# A minibinder against an EscE/YscE/SsaE family co-chaperone

The starting design, a 93-residue minibinder, lay with its second and third helices against an Acidocella type III secretion needle protein co-chaperone of the EscE/YscE/SsaE family.

Target: MDLNEALEADWIKIRAILKDQLKSLAQEKHPPVAGQSAEAAHAQAVERAHRLIAECESIITIYSRRA

Starting design: MEEEDIEEEFIRILERLLRRSEDAELVLIFERSFLAIFDVLDNLFFKTNNSTDSRSKRKYKNNFEQVKKKFLRNFQLFLELEEEEEEEEEEEQ

This is the structural model for those sequences.
Amino acid sequence: MDLNEALEADWIKIRAILKDQLKSLAQEKHPPVAGQSAEAAHAQAVERAHRLIAECESIITIYSRRA
Amino acid sequence: MEEEDIEEEFIRILERLLRRSEDAELVLIFERSFLAIFDVLDNLFFKTNNSTDSRSKRKYKNNFEQVKKKFLRNFQLFLELEEEEEEEEEEEQ
């Protein structure tokens, strides 16, 4: 297996984990827990997951081009 | 020992590849990839530690272990590449 193909496959799986994290965050949209810090932490987690997914997609594209 | 030791070893390996590799793009993408994996692990570690719901905590911990496996595999592949290059440049200089 080519090194670029192996790394691409791993990053695709990492992206899938992050996308599943986003899905889980959306399903937790009813935390009855009061507190602005909890809501802010949730929004920050969503934003971070989006950034990491974008990074994964960029890395996947590079490895795919090189394969 | 895990985070600090792994980071130091990665930096050392990366410096050697930057000095020797003719494929600068590969070296840079390895560095970028490694930093991104570390960032993903940090994200999942943070979620695991800050979750109070046991079901969510278990889910994030499982995700962390899956990414950790990918991290270790990527690191092992990188070490094998360095080992092959080191063998070819057996002598100094």

The binder's second helix ran from the target's Arg66, past Trp11 and Leu52, to Arg48, while its third followed the target's Leu3, Leu7, Asp10 and Ile17. All structures here were computed, and every binding outcome is a prediction from a modeled interface rather than a measurement. Each mutant was built on the current lead and compared with it.

## Along the second helix

The first mutant was Asp23Leu + Ile37Leu + Asp39Ala + Gln66Phe. Asp23 and Asp39 had formed salt bridges with the target's Arg66 and Arg48, Ile37 had touched target Trp11 and Ile14, and Gln66 target Ile17. This variant was predicted to leave the binder less able to bind. Phe66 added target Lys13, but Leu37 lost target Ile14 and both salt bridges vanished, probably the greater cost.

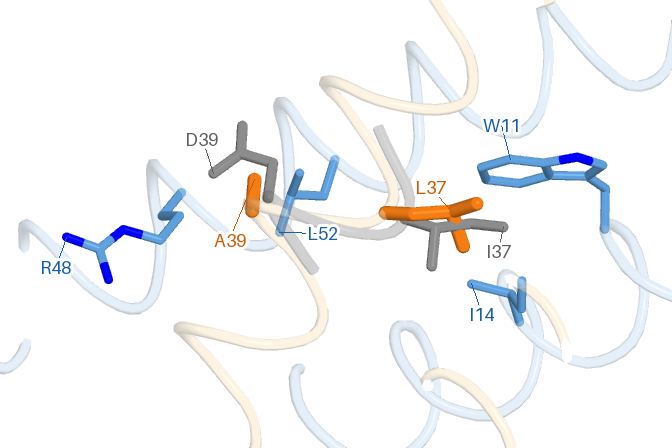
Asp39Ala and Ile37Leu near target Trp11, Ile14, Arg48 and Leu52, with old side chains gray, new ones orange and target residues blue. Dashes in these pictures mark polar contacts in a single prediction; the text counts only contacts that most of the models share.

Next came Ile29Phe + Lys47Arg + Tyr60Arg + Gln66Glu. Ile29 had nestled against target Ile59, Ile62 and Tyr63, and Gln66 against target Ile17, while Lys47 and Tyr60 only grazed the target. One would expect this variant to bind far more weakly. No reliable complex emerged; a rigid ring may have fitted Ile29's site poorly.

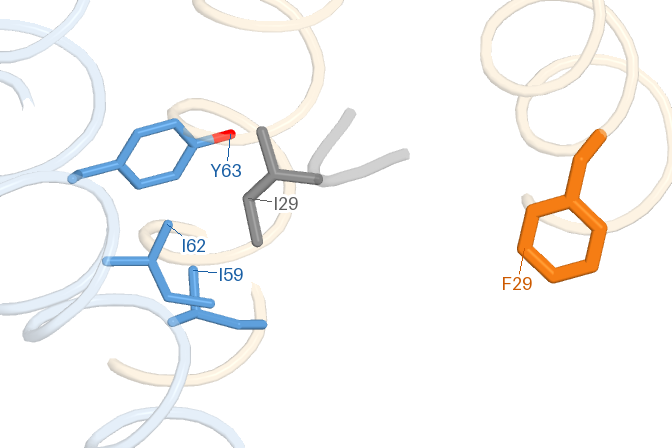
Ile29Phe laid onto the earlier pose, beside target Ile59, Ile62 and Tyr63.

In Asn43Phe + Leu77Thr + Glu80Lys, the old Asn43 had hydrogen-bonded to target Gln21 and touched Arg48 and Leu52. Leu77 had covered target Leu3 and Leu7; Glu80 had no steady partner. In the model, these changes appeared to improve binding, and the mutant became the current lead. Thr77 kept only target Leu3 and Lys80 stayed free, but Phe43 spread across target Leu18, Ala45, Arg48, Ala49 and Leu52. Covering that largely nonpolar patch plausibly outweighed the lost hydrogen bond.

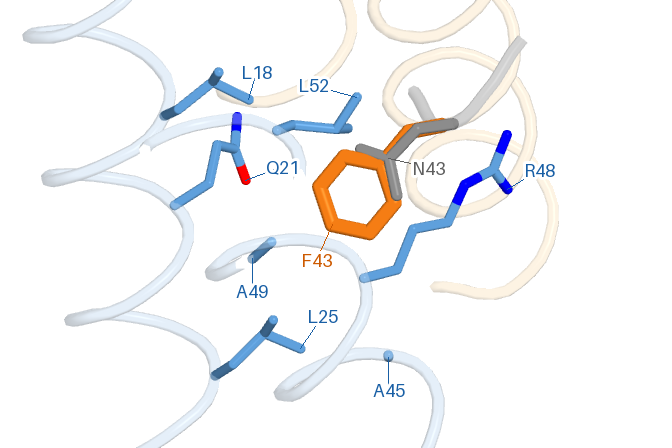
Asn43Phe among target Leu18, Gln21, Ala45, Arg48, Ala49 and Leu52.

## Around the target's Gln21

Val40Ile + Ser56Phe + Asn63Arg + Arg73His followed. Val40 had touched target Ile14, Leu18 and Leu52, Asn63 target Ile17, and Ser56 nothing steadily; Arg73 had paired with target Asp10. The predicted verdict was improved binding, making this the current lead. Phe56 lay on target Ser24, Gln27 and Glu28, and the long Arg63 reached target Asp20 and hydrogen-bonded to Gln21 and Ser24. Ile40 kept target Leu18 and Leu52, and His73 hydrogen-bonded to target Asp10. The broader footprint seemingly offset Lys47's and Lys59's lost salt bridges.

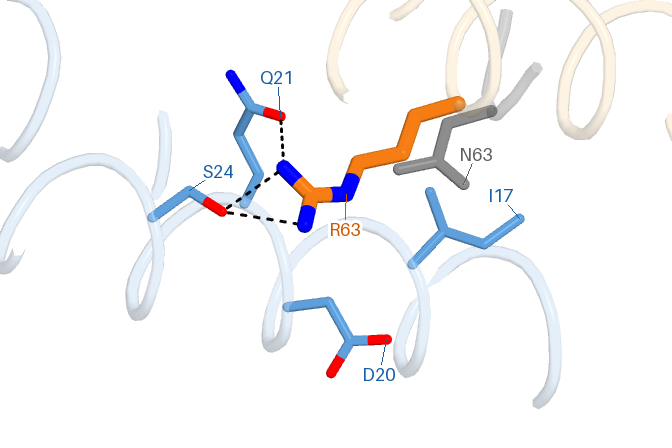
Asn63Arg beside target Ile17, Asp20, Gln21 and Ser24.

Ser33Thr + Phe43Tyr + Arg63Lys altered the Phe43 and Arg63 contacts just described, along with Ser33, which had touched target Trp11 and hydrogen-bonded to Tyr63. The variant was thought to leave the binder much less able to bind. It had no trustworthy placement. An extra methyl or hydroxyl may have crowded these sites, and lysine offers fewer hydrogen bonds than arginine.

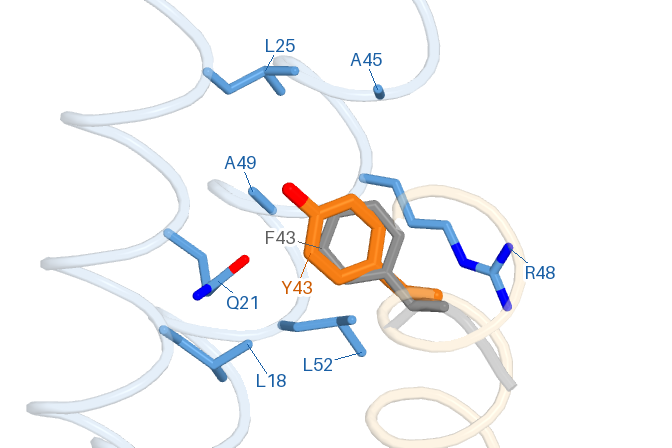
Phe43Tyr among target Leu18, Gln21, Ala45, Arg48, Ala49 and Leu52.

Asp23Trp + Asp39Gln + Leu44Thr + Arg63Ile replaced the acids paired with target Arg66 and Arg48, and two residues touching target Gln21. One would expect far weaker binding from this mutant. The model could not settle on a complex, perhaps because the salt bridges and Arg63's hydrogen bonds were removed together.

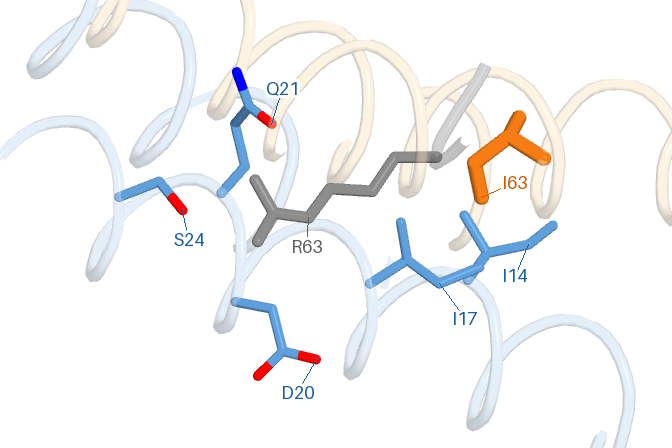
Arg63Ile laid onto the earlier pose, near target Ile17, Asp20, Gln21 and Ser24.

In Ile37Leu + Phe56Trp + Lys70Leu, Ile37 had touched target Trp11 and Ile14, Phe56 target Ser24, Gln27 and Glu28, and Lys70 target Asp10, Lys13 and Ile14. Modeled binding appeared about the same, so the current lead stayed. Trp56 reached target Lys29, His30 and Pro31, while Leu37 lost target Ile14, Leu70 lost target Asp10, and Ser33 lost its hydrogen bond. Gains and losses may have canceled.

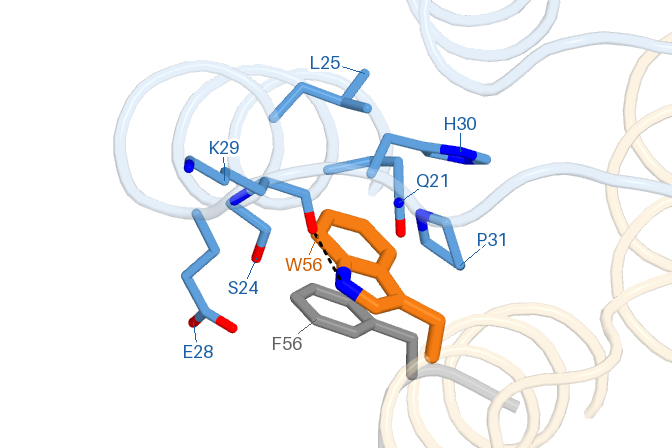
Phe56Trp near target Ser24, Glu28, Lys29, His30 and Pro31, with the old binder laid onto the new pose.

## The ends of the interface and its center

Leu26Asp + Leu44Thr changed one leucine that had brushed target Arg66 and another resting on target Gln21. The computed verdict was much worse binding. Asp26 paired with target Arg66, but the binder shifted, Asp23 lost that same partner and Thr44 scarcely reached target Gln21. A third acid beside Asp23 and Glu25 may have competed with them.

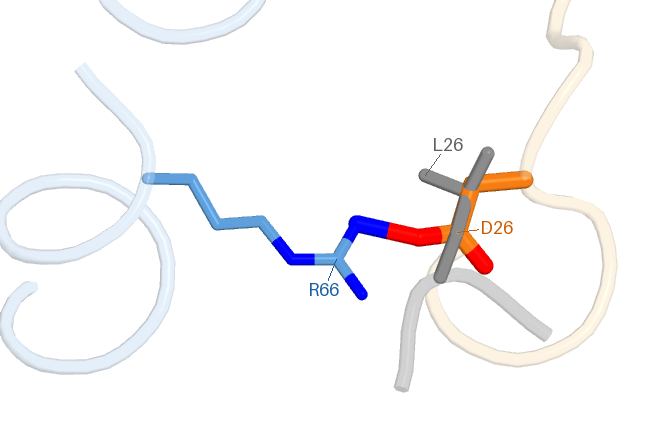
Leu26Asp beside target Arg66.

Glu25Leu + Ile40Thr + Phe78His + Leu81Met came next. Glu25 had paired with target Arg65 and Arg66, Ile40 had touched target Leu18 and Leu52, and Phe78 and Leu81 had met target Leu7 and Leu3, respectively. The binder was predicted to be far less able to bind. No dependable arrangement was found, possibly because salt bridges were removed while polar groups entered greasy sites.

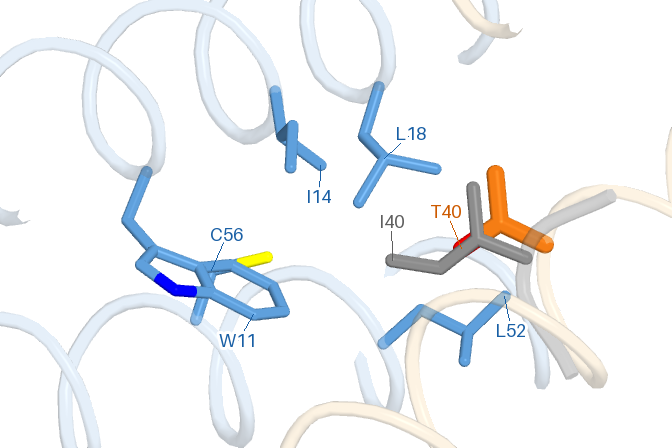
Ile40Thr among target Trp11, Ile14, Leu18 and Leu52.

In Ser51Thr + Leu81Tyr, the loop residue Ser51 had hydrogen-bonded to target Glu28, and Leu81 had rested on target Leu3. One would expect this variant to bind more tightly, and it became the current lead. Both new residues kept those partners, Lys47 regained a salt bridge with target Glu28, and Thr77 left target Leu3. These small differences did not clearly explain the gain.

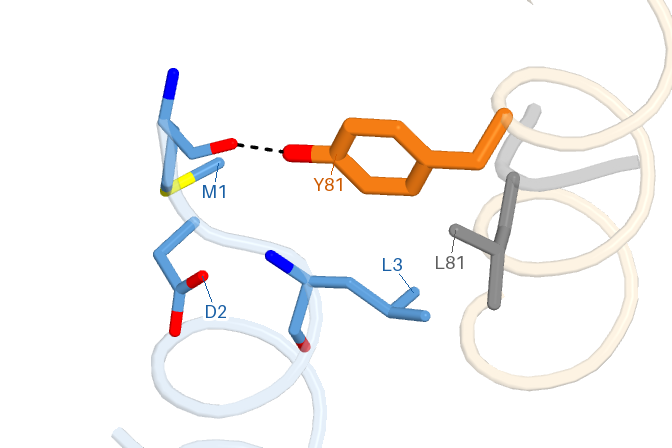
Leu81Tyr near target Met1, Asp2 and Leu3.

Asp42Glu + Arg63Asn + Glu65Asp + Tyr81Leu involved Asp42's salt bridge with target Arg48, Arg63's network around target Gln21, the unpartnered Glu65, and Tyr81 on target Leu3. In the model, the binder appeared worse at binding. Glu42 and Leu81 kept their partners, but Asn63 fell short of target Asp20 and Ser24, suggesting that reach mattered there.

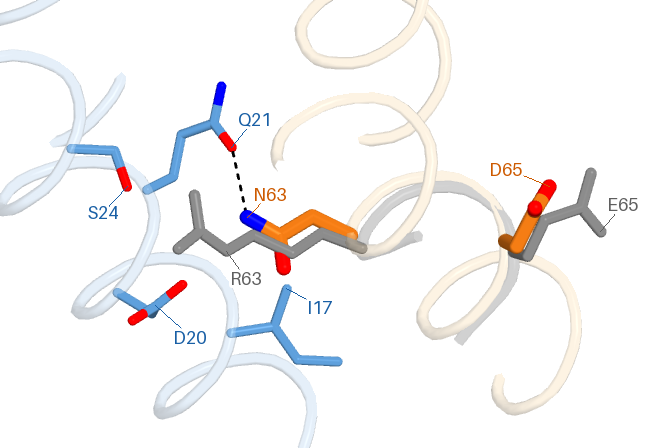
Arg63Asn and Glu65Asp, with target Ile17, Asp20, Gln21 and Ser24.

In Lys47Gln + Asn50Gln + Phe78His, Lys47 had touched target Leu25 and paired with Glu28, Asn50 had been free, and Phe78 had lain on target Leu7. The predicted verdict was sharply worsened binding. The binder moved, Gln47 lost the salt bridge and His78 had no steady contact. Weakening both ends may have let it slip.

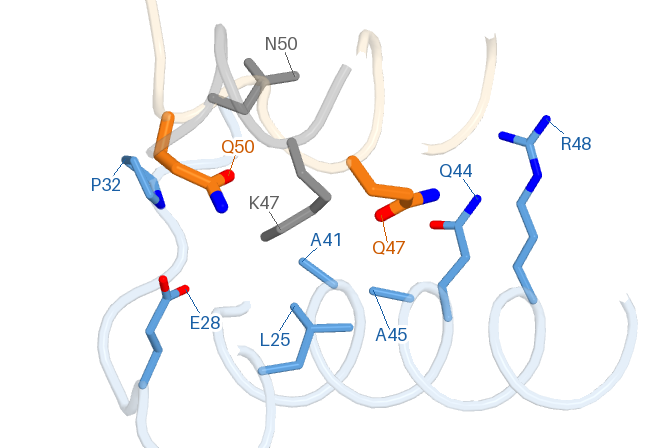
Lys47Gln and Asn50Gln near target Leu25, Glu28, Gln44, Ala45 and Arg48.

Lys70Leu + Phe78His changed residues resting on target Lys13 and Ile14, and on target Leu7, respectively. This variant was thought to leave the binder less able to bind. Those contacts survived, and His78 even hydrogen-bonded to target Tyr63, so the contacts offered little explanation. Histidine may simply have been too polar beside a leucine.

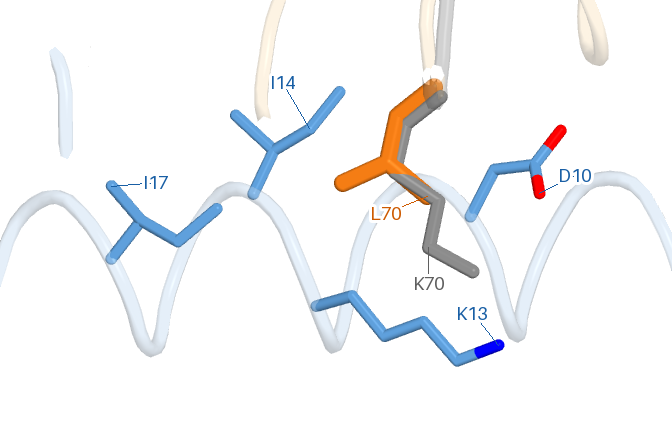
Lys70Leu near target Asp10, Lys13, Ile14 and Ile17.

## Around the target's Trp11 and Ile59

Glu25Asp + Ser33Asn + Ala36Ser + His73Ile altered Glu25, paired with target Arg65 and Arg66, two small residues against target Trp11, and His73, hydrogen-bonded to target Asp10. One would expect much weaker binding. The model gave no convincing complex; extra bulk and polarity against the tryptophan were plausible contributors.

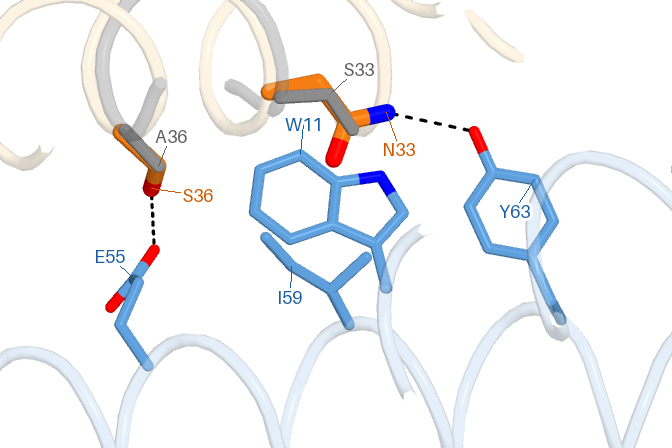
Ser33Asn and Ala36Ser near target Trp11, Glu55, Ile59 and Tyr63.

In Ile29Arg + Phe71Ala + Phe78His, Ile29 had sat against target Ile59, Ile62 and Tyr63, Phe78 against target Leu7, and Phe71 had no steady target partner. Modeled binding appeared far worse. Placement became uncertain, perhaps because a charge entered a hydrophobic site, or because Phe71 had supported the binder's own fold.

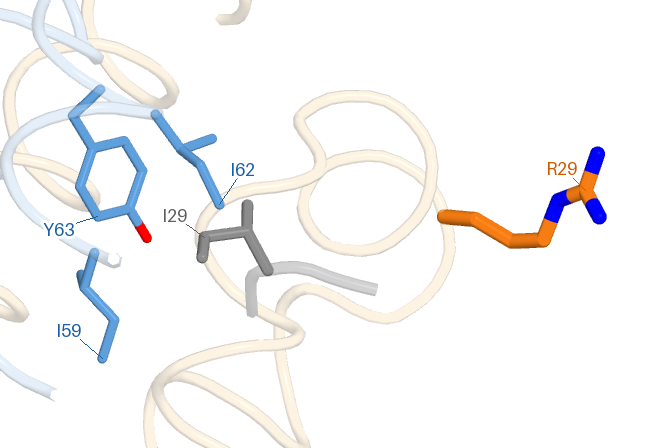
Ile29Arg laid onto the earlier pose, beside target Ile59, Ile62 and Tyr63.

## Across the binding face

Leu26Phe + Phe43Tyr + Thr51Ser + Tyr60Phe changed Leu26, on target Leu3 and Arg66, Phe43, in its nonpolar patch, and two residues hydrogen-bonded to target Glu28. The computed verdict was greatly worsened binding. The binder shifted: Tyr43 hydrogen-bonded to target Gln21 but left Ala45 and Ala49, and the other new residues had no steady contacts. Adding one hydroxyl and removing Tyr60's may both have hurt.

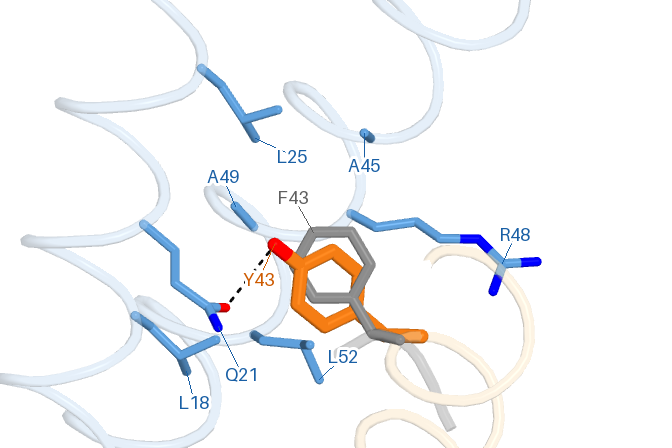
Phe43Tyr near target Leu18, Gln21, Ala45, Arg48, Ala49 and Leu52.

Asn50Gln + Tyr81Met replaced an unpartnered residue and the ring on target Leu3. The binder was predicted to be about as able to bind, and the current lead stayed. Gln50 grazed target Ala41 and Met81 kept target Leu3, suggesting that a ring was not essential there.

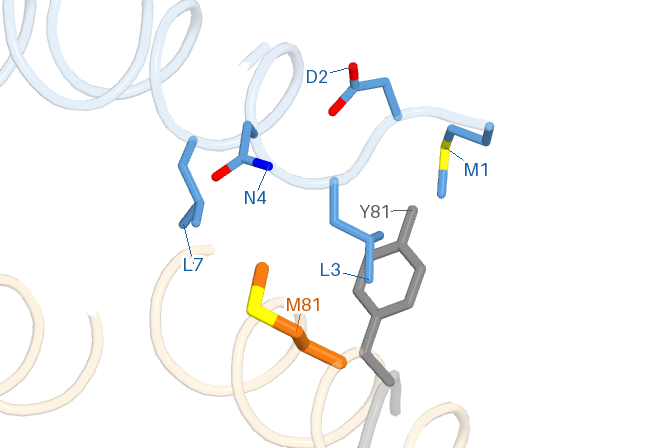
Tyr81Met near target Met1, Asp2, Leu3, Asn4 and Leu7.

In Ala36Leu + Ile40Arg + Asp42Asn + Phe78Ala, Ala36 had touched target Trp11, Ile40 target Trp11, Leu18 and Leu52, and Phe78 target Leu7; Asp42 had paired with target Arg48. One would expect far weaker binding. No credible complex resulted, with bulk and charge in the hydrophobic center a likely cause.

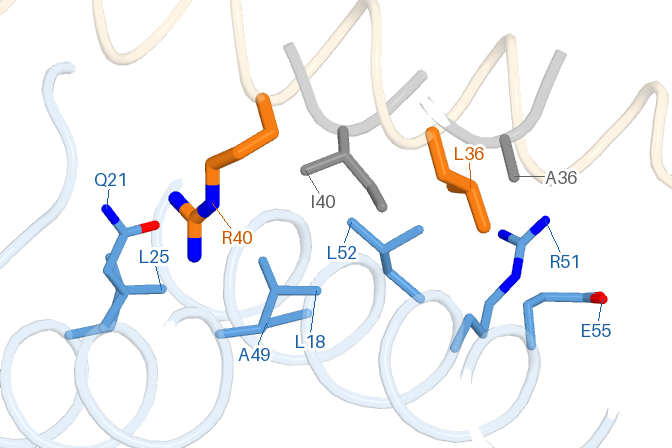
Ile40Arg and Ala36Leu near target Leu18, Gln21, Leu52 and Glu55.

Glu25Lys + Arg32Phe + Ile37Leu + Tyr81His replaced Glu25, paired with target Arg65 and Arg66, Arg32, bonded to target Glu55 and Ser58, Ile37, on target Trp11 and Ile14, and Tyr81, on target Leu3. In the model, the binder appeared far worse at binding. It shifted, Lys25 and His81 had no steady partners, and Phe32 only skimmed the target. Undoing the complementary charges probably contributed.

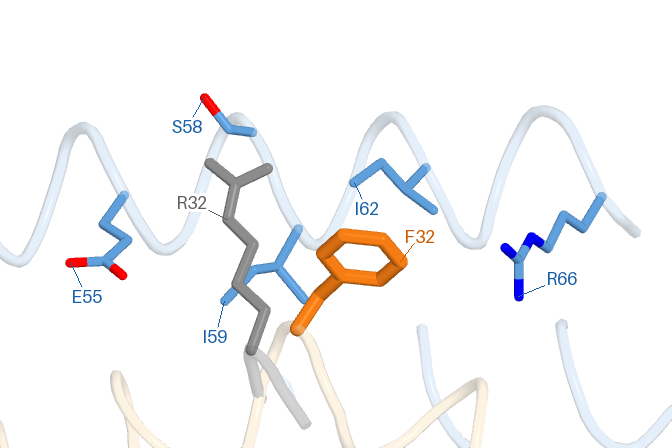
Arg32Phe near target Glu55, Ser58, Ile59, Ile62 and Arg66.

## What the target wants

The best design carried Val40Ile + Asn43Phe + Ser51Thr + Ser56Phe + Asn63Arg + Arg73His + Leu77Thr + Glu80Lys + Leu81Tyr. It had a confidently modeled interface and was predicted to bind far better than the start.

Final design: MEEEDIEEEFIRILERLLRRSEDAELVLIFERSFLAIFDILDFLFFKTNNTTDSRFKRKYKNRFEQVKKKFLHNFQTFLKYEEEEEEEEEEEQ

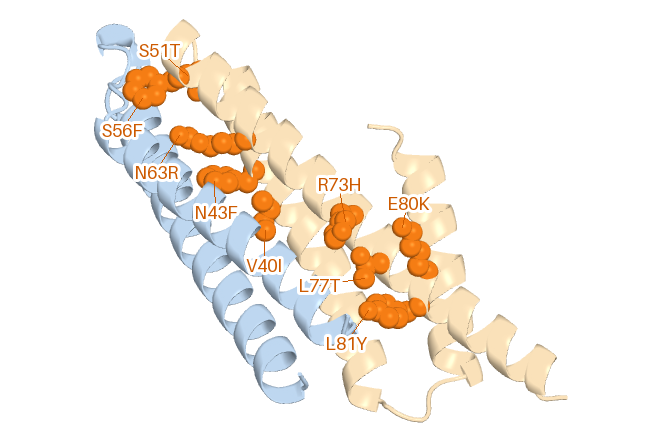
The final complex, with the target pale blue, the binder pale orange and side chains differing from the start as orange spheres.

No change was tested alone, so individual roles remain inferences. The predictions favor a hydrophobic center on the binder: Ile29 against target Ile59, Ile62 and Tyr63, Ile40 against target Leu18 and Leu52, and Phe43 over target Ala45 and Ala49, with small Ser33 and Ala36 facing target Trp11. They also favor Phe78 on target Leu7, an aromatic at binder position 56, and tyrosine or methionine at 81.

Around that center, they favor binder acids at 23 and 25 for target Arg65 and Arg66, and at 39 and 42 for target Arg48. The binder's Arg32 suits target Glu55, its Lys47, Thr51 and Tyr60 suit target Glu28, and its long Arg63 reaches target Gln21 and Ser24. The predictions argue against removing these polar partners, adding another acid at binder position 26, crowding target Trp11, or making the binder's hydrophobic anchors charged or polar.